# Mutating a minibinder against a Desulfonauticus zinc- or iron-chelating domain-containing protein

Target sequence: MDKEIFYCQKCGHCCEGKGGIVVSLEEQNKISSFLNLSIEQFQKKYLEKNQDKDVIKTKNNVCIFFDPKKGCGIHPVKPKVCAAWPFFRGNLVDENAFEMAKTYCPGINKNVSFEKFKKYGISYLKENNLICEEKKGPTALQIKDLL

Starting minibinder: MKIEEVKEEIKKLIEKGPFKNFPSIYSILKKVLNLEAKSSSDFKKKALREVSRFYNYHPFSDEEEKAFKSLLKALREILKKLKQ

A model of the two together, with the target as the first chain:
């Protein structure tokens, strides 16, 4: 990640909200391995169901892995959607959405232009295999119209 | 402006714009109007985050996305009026 574009400040704003972070079985295996837990222990301790999907538990409407002092406790093995922030489709297609994200996410460099952010973001998503096919996975990562 | 004055401007935006014709957009604007916040800065961040999450996760039609982009522009200008 180019720190002149984005450098996480551990503010937790992306970790807040209802619905939880959907995690695939592959992601569950990576996170459980990182935590030195069996998949079953990890699922019991850290996952819950939301509309037939496995989501990371929340505590007080915030991701259970977020610590106000240390940030994300699973930062090296973040779920795909967490690893892709701030380069979600809306922030790449609309300058107002980009400017709004800059307002609430202090990790986005204040001086970066929309054009530079968009160009870097598309390349970053490609290089890290974070792009989802249409109607498969998070809408935020379905950027076919930008390629 | 204070939070309540900004909320009144958002209500006017809902009344004037086409957003009533898009139930999901209308629902998000109502959610923003019902946000509880400790300060103007807190309200602004919460509002922008709710709207940003909606934009990034909602499966828009082309017509709905066009309307939402115009909303983002207007809403961003309204939220700039909040006192720091």
């Amino acid at each position: 990640m180019d720190k002149e574009i984005f450098y996480c400040q551990k503010c937790g704003h992306c970790c807040e909200g209802k619905g939880g972070i959907v995690v695939s079985l592959e992601e569950q295996n990576k996170i459980s391995s990182f935590l030195n837990l069996s998949i079953e222990q990890f699922q019991k301790k850290y996952l819950e169901k939301n509309q037939d999907k496995d989501v990371i538990k929340t505590k007080n409407n915030v991701c259970i892995f977020f610590d106000p002092k240390k940030g994300c406790g699973i930062h090296p093995v973040k779920p795909k959607v967490c690893a892709a922030w701030p380069f979600f489709r809306g922030n790449l297609v609309d300058e107002n959405a980009f400017e709004m994200a800059k307002t609430y996410c202090p990790g986005i460099n204040k001086n970066v232009s929309f054009e530079k952010f968009k160009k870097y973001g598309i390349s970053y998503l490609k290089e890290n295999n974070l792009i989802c096919e249409e109607k498969k996975g998070p809408t935020a990562l379905q950027i076919k119209d930008l390629l | 402006m204070k939070i309540e004055e900004v909320k009144e401007e958002i209500k006017k935006l809902i009344e004037k714009g086409p957003f009533k014709n898009f139930p999901s957009i209308y629902s998000i604007l109502k959610k923003v109007l019902n946000l509880e916040a400790k300060s103007s800065s807190d309200f602004k961040k919460k509002a922008l985050r709710e709207v940003s999450r909606f934009y990034n996760y909602h499966p828009f039609s082309d017509e709905e996305e066009k309307a939402f982009k115009s909303l983002l522009k207007a809403l961003r200008e309204i939220l700039k009026k909040l006192k720091q």

All structures and binding changes here are a model's predictions, not measurements.

## Variant 1

Problem: What follows from K to A at position 44 and S to A at position 52, both in binder helix 3?

Solution: The variant ranks far worse than the starting design, which remains the incumbent. K44 only grazes target T103. A52 still rests against target Y104 but loses serine's hydrogen bond to it. Neither mutation is tested alone.

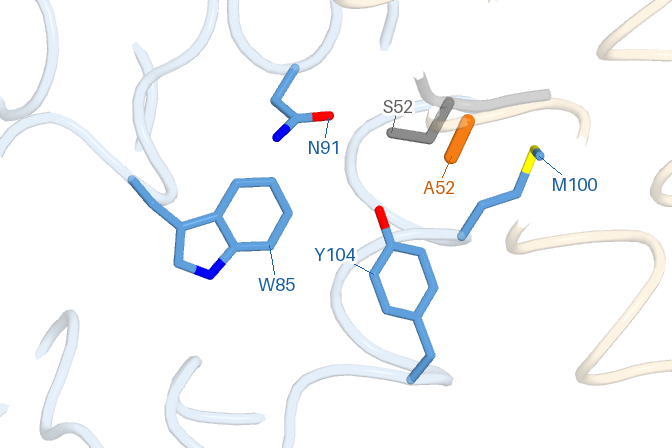
S to A at position 52 near target M100 and Y104, with the old side chain gray, the new orange and target residues blue. Only one of the repeated predictions is pictured each time, with dashes for its possible hydrogen bonds; the text counts only contacts that most of the models share.

## Variant 2

Problem: How do N to S at position 56 (helix 3) and R to D at position 76 (helix 4) fare?

Solution: They score far below the incumbent, and the model cannot place the binder reliably. In the incumbent, N56 hydrogen-bonds to the backbone of target G90 and A140, while R76 forms a salt bridge with target E99. Serine may be too short, and aspartate may repel E99.

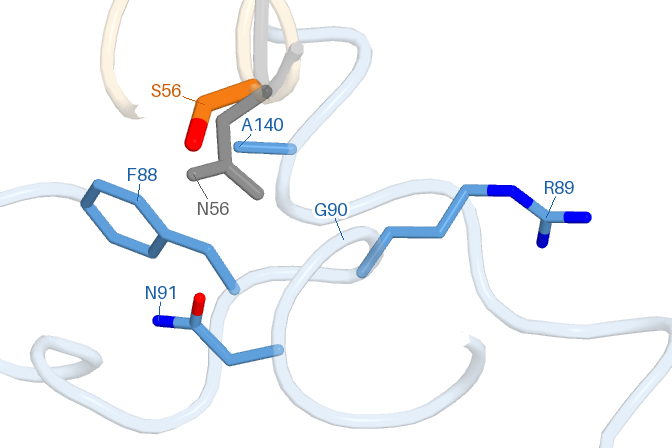
N to S at position 56, with target F88, G90 and A140.

## Variant 3

Problem: What does R to Y at position 49, in helix 3, do?

Solution: It is predicted to weaken binding greatly. Tyrosine keeps arginine's contacts with target E16 and Y104 but loses the E16 salt bridge and the contact with target H13. Its large, rigid ring may fit poorly here.

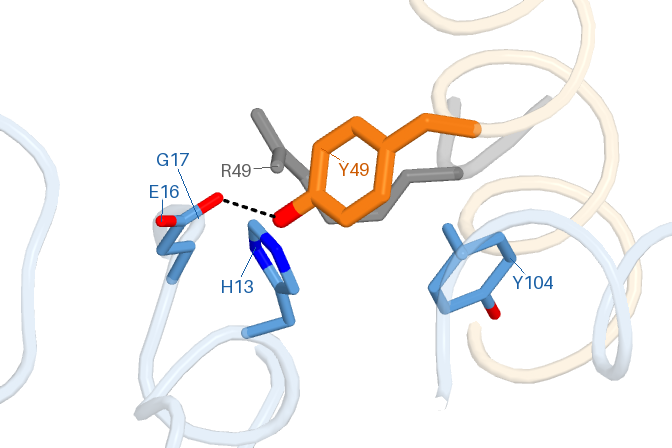
R to Y at position 49, with target H13, E16 and Y104.

## Variant 4

Problem: How does helix 3 take V to I at position 51 and R to E at position 53?

Solution: The ranking barely moves, so the incumbent stays. Isoleucine lies against target M100 as valine does. Glutamate cannot donate arginine's hydrogen bond to the backbone of target E16, which appears dispensable at this stage.

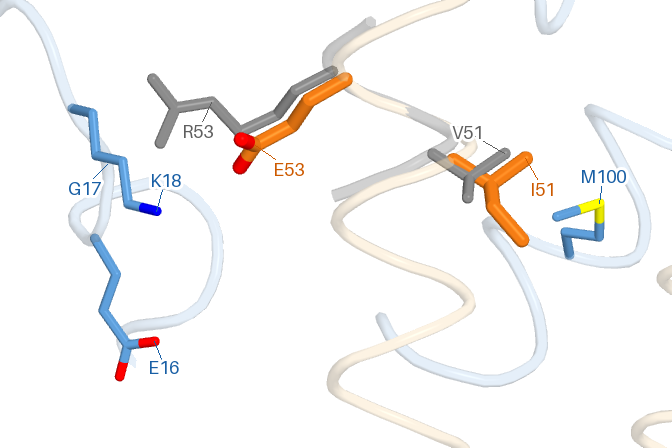
V to I at position 51 and R to E at position 53, with target E16 and M100.

## Variant 5

Problem: What comes of E to Y at position 65 and R to N at position 76, both in helix 4?

Solution: The pair is computed to be unfavorable. The uncharged replacements remove salt bridges to target R89 and E99, respectively. The shorter N76 hardly reaches target N96 and M100, and new polar contacts elsewhere apparently cannot compensate.

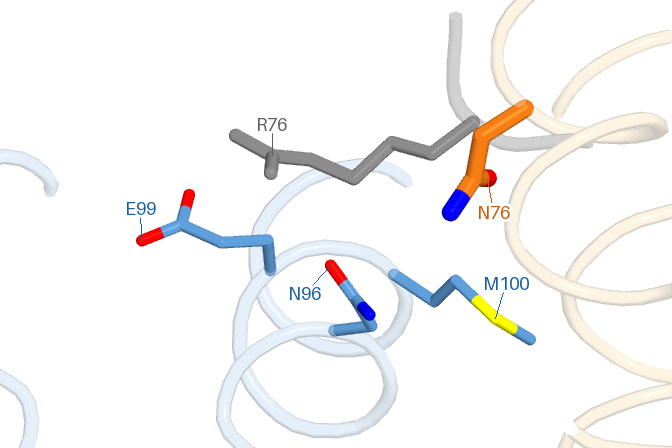
R to N at position 76, with target N96, E99 and M100.

## Variant 6

Problem: What is the effect of P to D at position 59, in the loop after helix 3?

Solution: It is predicted to improve binding and becomes the incumbent. Proline makes no lasting contact, whereas aspartate forms a salt bridge with target K53 and hydrogen-bonds to target T139 and, through its backbone, Q51. Binder N56 also gains a hydrogen bond to target N91. This polar patch seems to suit a small acid.

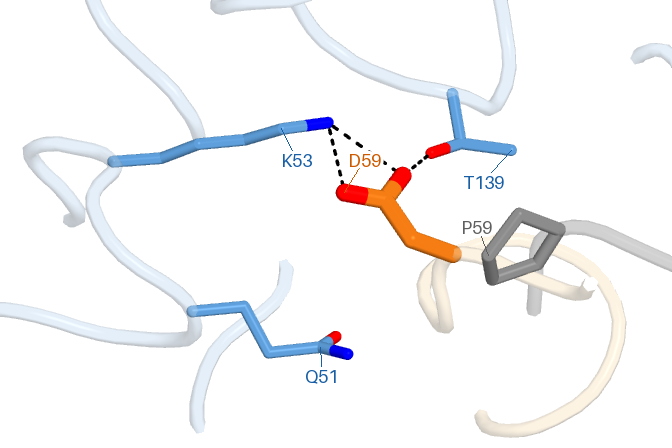
P to D at position 59, with target Q51, K53 and T139.

## Variant 7

Problem: Where do S to V at position 52 and Y to L at position 57, both in helix 3, leave the design?

Solution: The variant scores above the incumbent and replaces it. Valine trades the hydrogen bond to target Y104 for nonpolar packing against both Y104 and M100. Leucine keeps tyrosine's contact with target G20 but loses F88 and A140. Better filling at position 52 is a plausible cause, though the mutations are not separated.

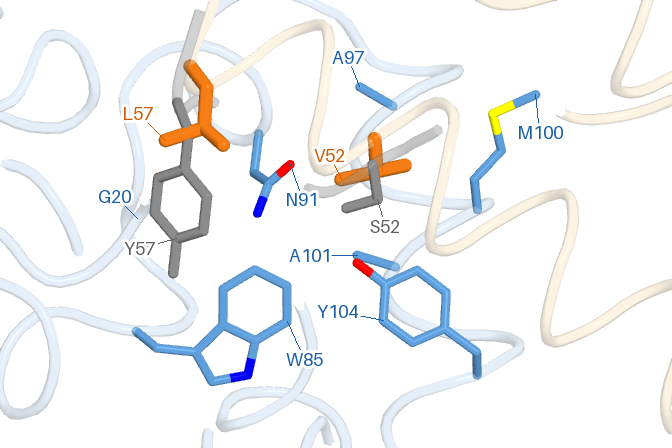
S to V at position 52 and Y to L at position 57, with target G20, M100 and Y104.

## Variant 8

Problem: How do L to A at position 48 and L to M at position 57, in helix 3, compare?

Solution: They rank about level with the incumbent and are not kept. Alanine still meets target M100, T103 and Y104, and methionine still meets G20. Binder K44 and K45 gain contact with T103, perhaps offsetting the lost bulk.

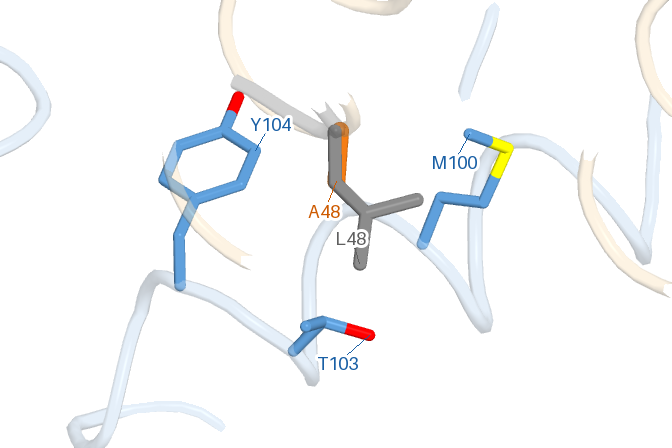
L to A at position 48, with target M100, T103 and Y104.

## Variant 9

Problem: What about L to M at position 48 (helix 3) with D to E at position 59 (loop)?

Solution: Predicted binding is essentially unchanged, and the incumbent stands. Methionine retains target M100 and T103 but loses Y104. The longer acid exchanges a hydrogen bond to target T139 for a salt bridge with target K135.

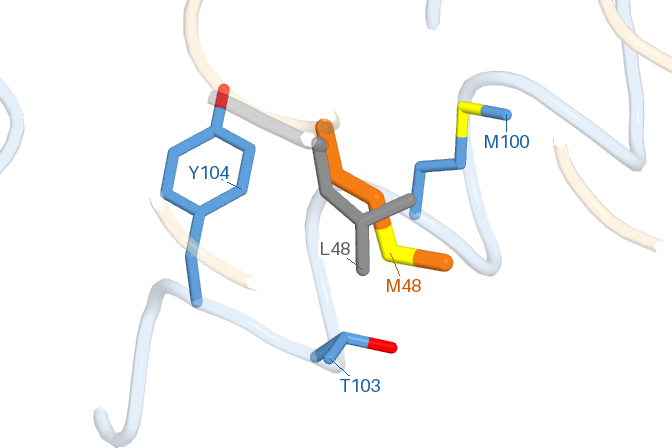
L to M at position 48, with target M100, T103 and Y104.

## Variant 10

Problem: What happens with V to W at position 52, in helix 3?

Solution: This mutation is computed to be highly unfavorable. Tryptophan leaves target Y104 and lies against G90, D94, A97 and M100. The binder shifts, and its L48 loses target T103 and Y104, suggesting that the ring is too large.

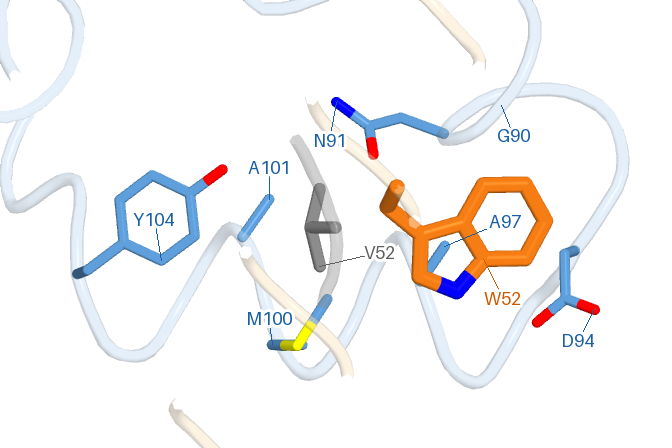
V to W at position 52, with target D94, A97, M100 and Y104.

## Variant 11

Problem: How does K to F at position 69, in helix 4, rank?

Solution: It ranks far worse. Lysine lies against target D94, while phenylalanine also touches V93 and A97. Replacing a positive charge with a nonpolar ring beside an acid probably costs more than the added packing returns.

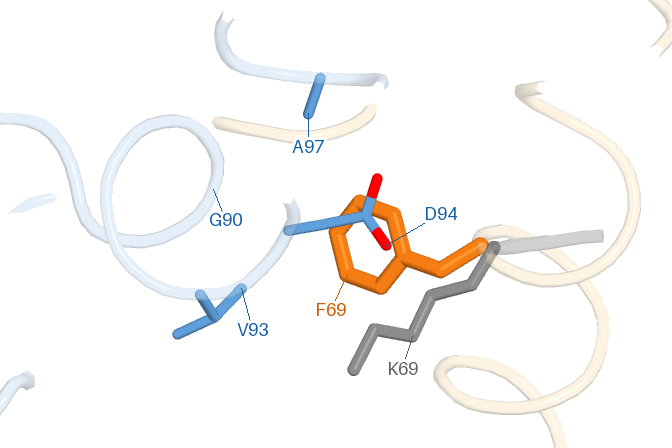
K to F at position 69, with target V93, D94 and A97.

## Variant 12

Problem: What results from N to Q at position 56 (helix 3) and K to E at position 69 (helix 4)?

Solution: Together they are predicted to impair binding severely. Glutamine preserves hydrogen bonds to target G90 and N91 but loses the backbone bond with A140. E69 brings a negative charge close to target D94. Repulsion is a likely contributor, although neither mutation is isolated.

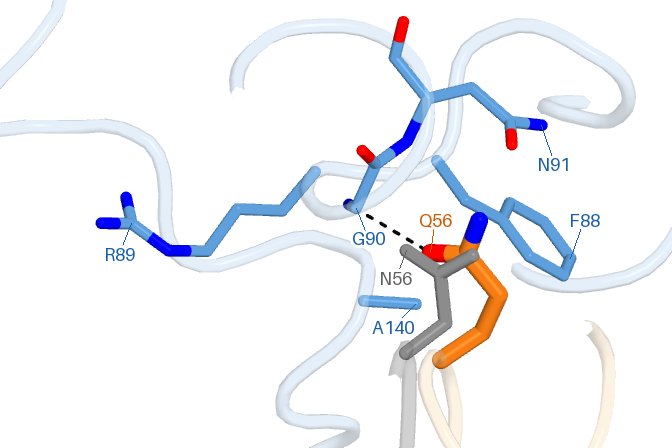
N to Q at position 56, with target G90, N91 and A140.

## Variant 13

Problem: What follows from K to D at position 31 (helix 2) and K to R at position 69 (helix 4)?

Solution: The pair is predicted to strengthen binding, giving a new incumbent. K31 has no stable contact, but D31 forms a salt bridge with target K18. R69 adds a salt bridge with target D94 and a hydrogen bond to the V93 backbone. Either charge match could explain the gain, which comes despite binder N56 losing its bond with target A140.

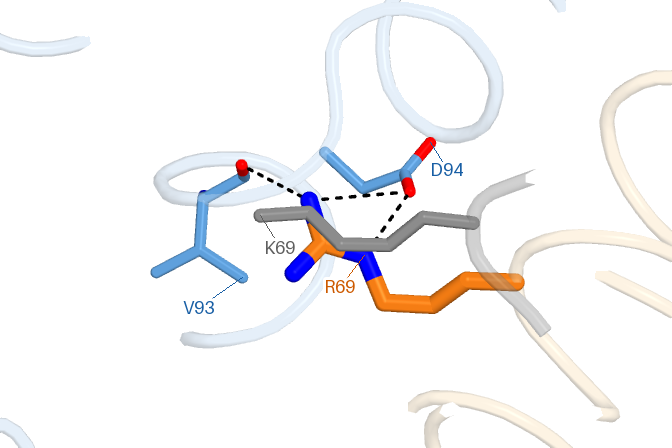
K to R at position 69, with target V93 and D94.

## Variant 14

Problem: What does E to D at position 65, in helix 4, change?

Solution: The variant scores about the same and is not adopted. The shorter acid loses the salt bridge to target R89, so that bridge seems to contribute little.

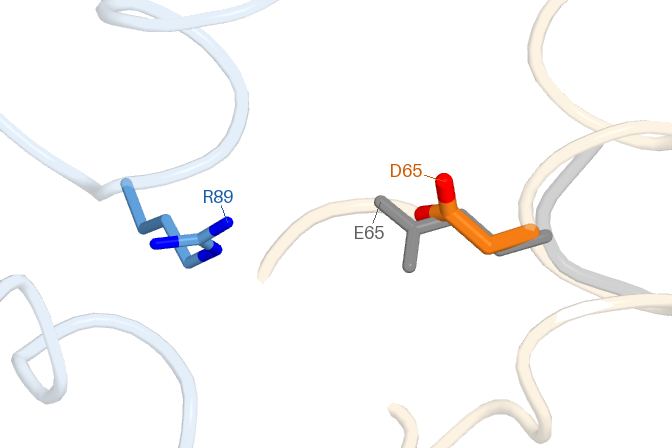
E to D at position 65, with target R89.

## Variant 15

Problem: How do L to M at position 48 (helix 3) and A to L at position 74 (helix 4) fare?

Solution: They are computed to be roughly neutral, leaving the incumbent in place. Methionine again keeps target M100 and T103 while losing Y104. Neither residue at position 74 steadily touches the target.

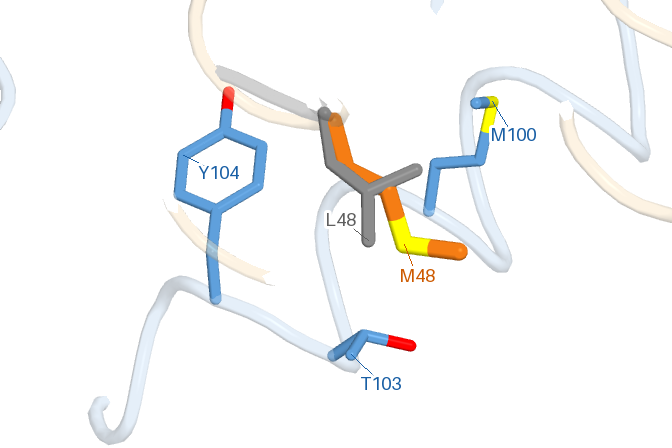
L to M at position 48, with target M100, T103 and Y104.

## Variant 16

Problem: What comes of R to H at position 49 (helix 3) with E to D at position 65 (helix 4)?

Solution: The variant ranks alongside the incumbent, which stays. Salt bridges to target E16 and R89 disappear, but histidine still packs against target H13, E16 and Y104 and hydrogen-bonds to the H13 backbone. Tyrosine's earlier result may therefore owe more to fit than to lost charge.

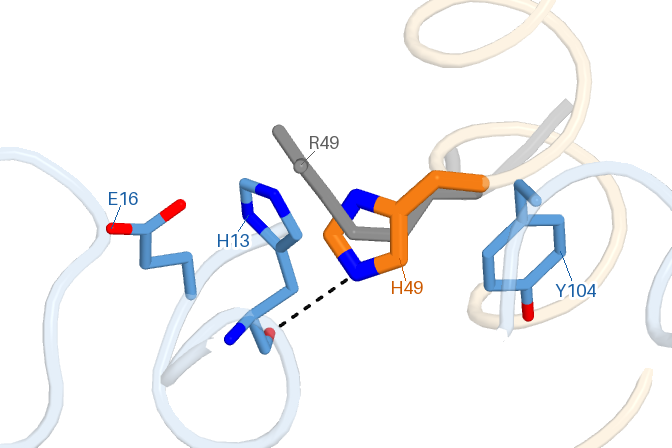
R to H at position 49, with target H13, E16 and Y104.

## What the predictions favor

Variant 13 is the overall best and ranks far better than the start, with a confidently predicted interface. It carries the mutations from variants 6, 7 and 13.

Final minibinder: MKIEEVKEEIKKLIEKGPFKNFPSIYSILKDVLNLEAKSSSDFKKKALREVVRFYNLHDFSDEEEKAFRSLLKALREILKKLKQ

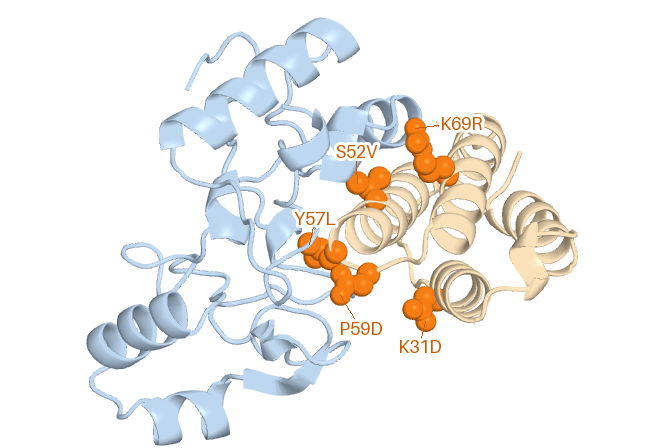
The final complex, with the target pale blue, the binder pale orange and the changed side chains as orange spheres.

The predictions favor modest nonpolar side chains against target M100 and Y104. Valine suits binder position 52, where tryptophan should be avoided, while position 48 accepts leucine, methionine or alanine. Nearby, position 49 takes arginine or histidine, able to hydrogen-bond to target H13, rather than tyrosine.

Around this patch, they favor complementary charges: an acid at binder position 59 near target K53 and T139, aspartate at 31 facing target K18, and arginine at 69 facing target D94, where phenylalanine and probably acids are best avoided. The salt bridge from binder position 65 appears optional.

Finally, they favor keeping binder N56 against target F88, G90 and N91, and binder R76 against target N96, E99 and M100. Every variant replacing either ranks worse, though always with a second mutation present.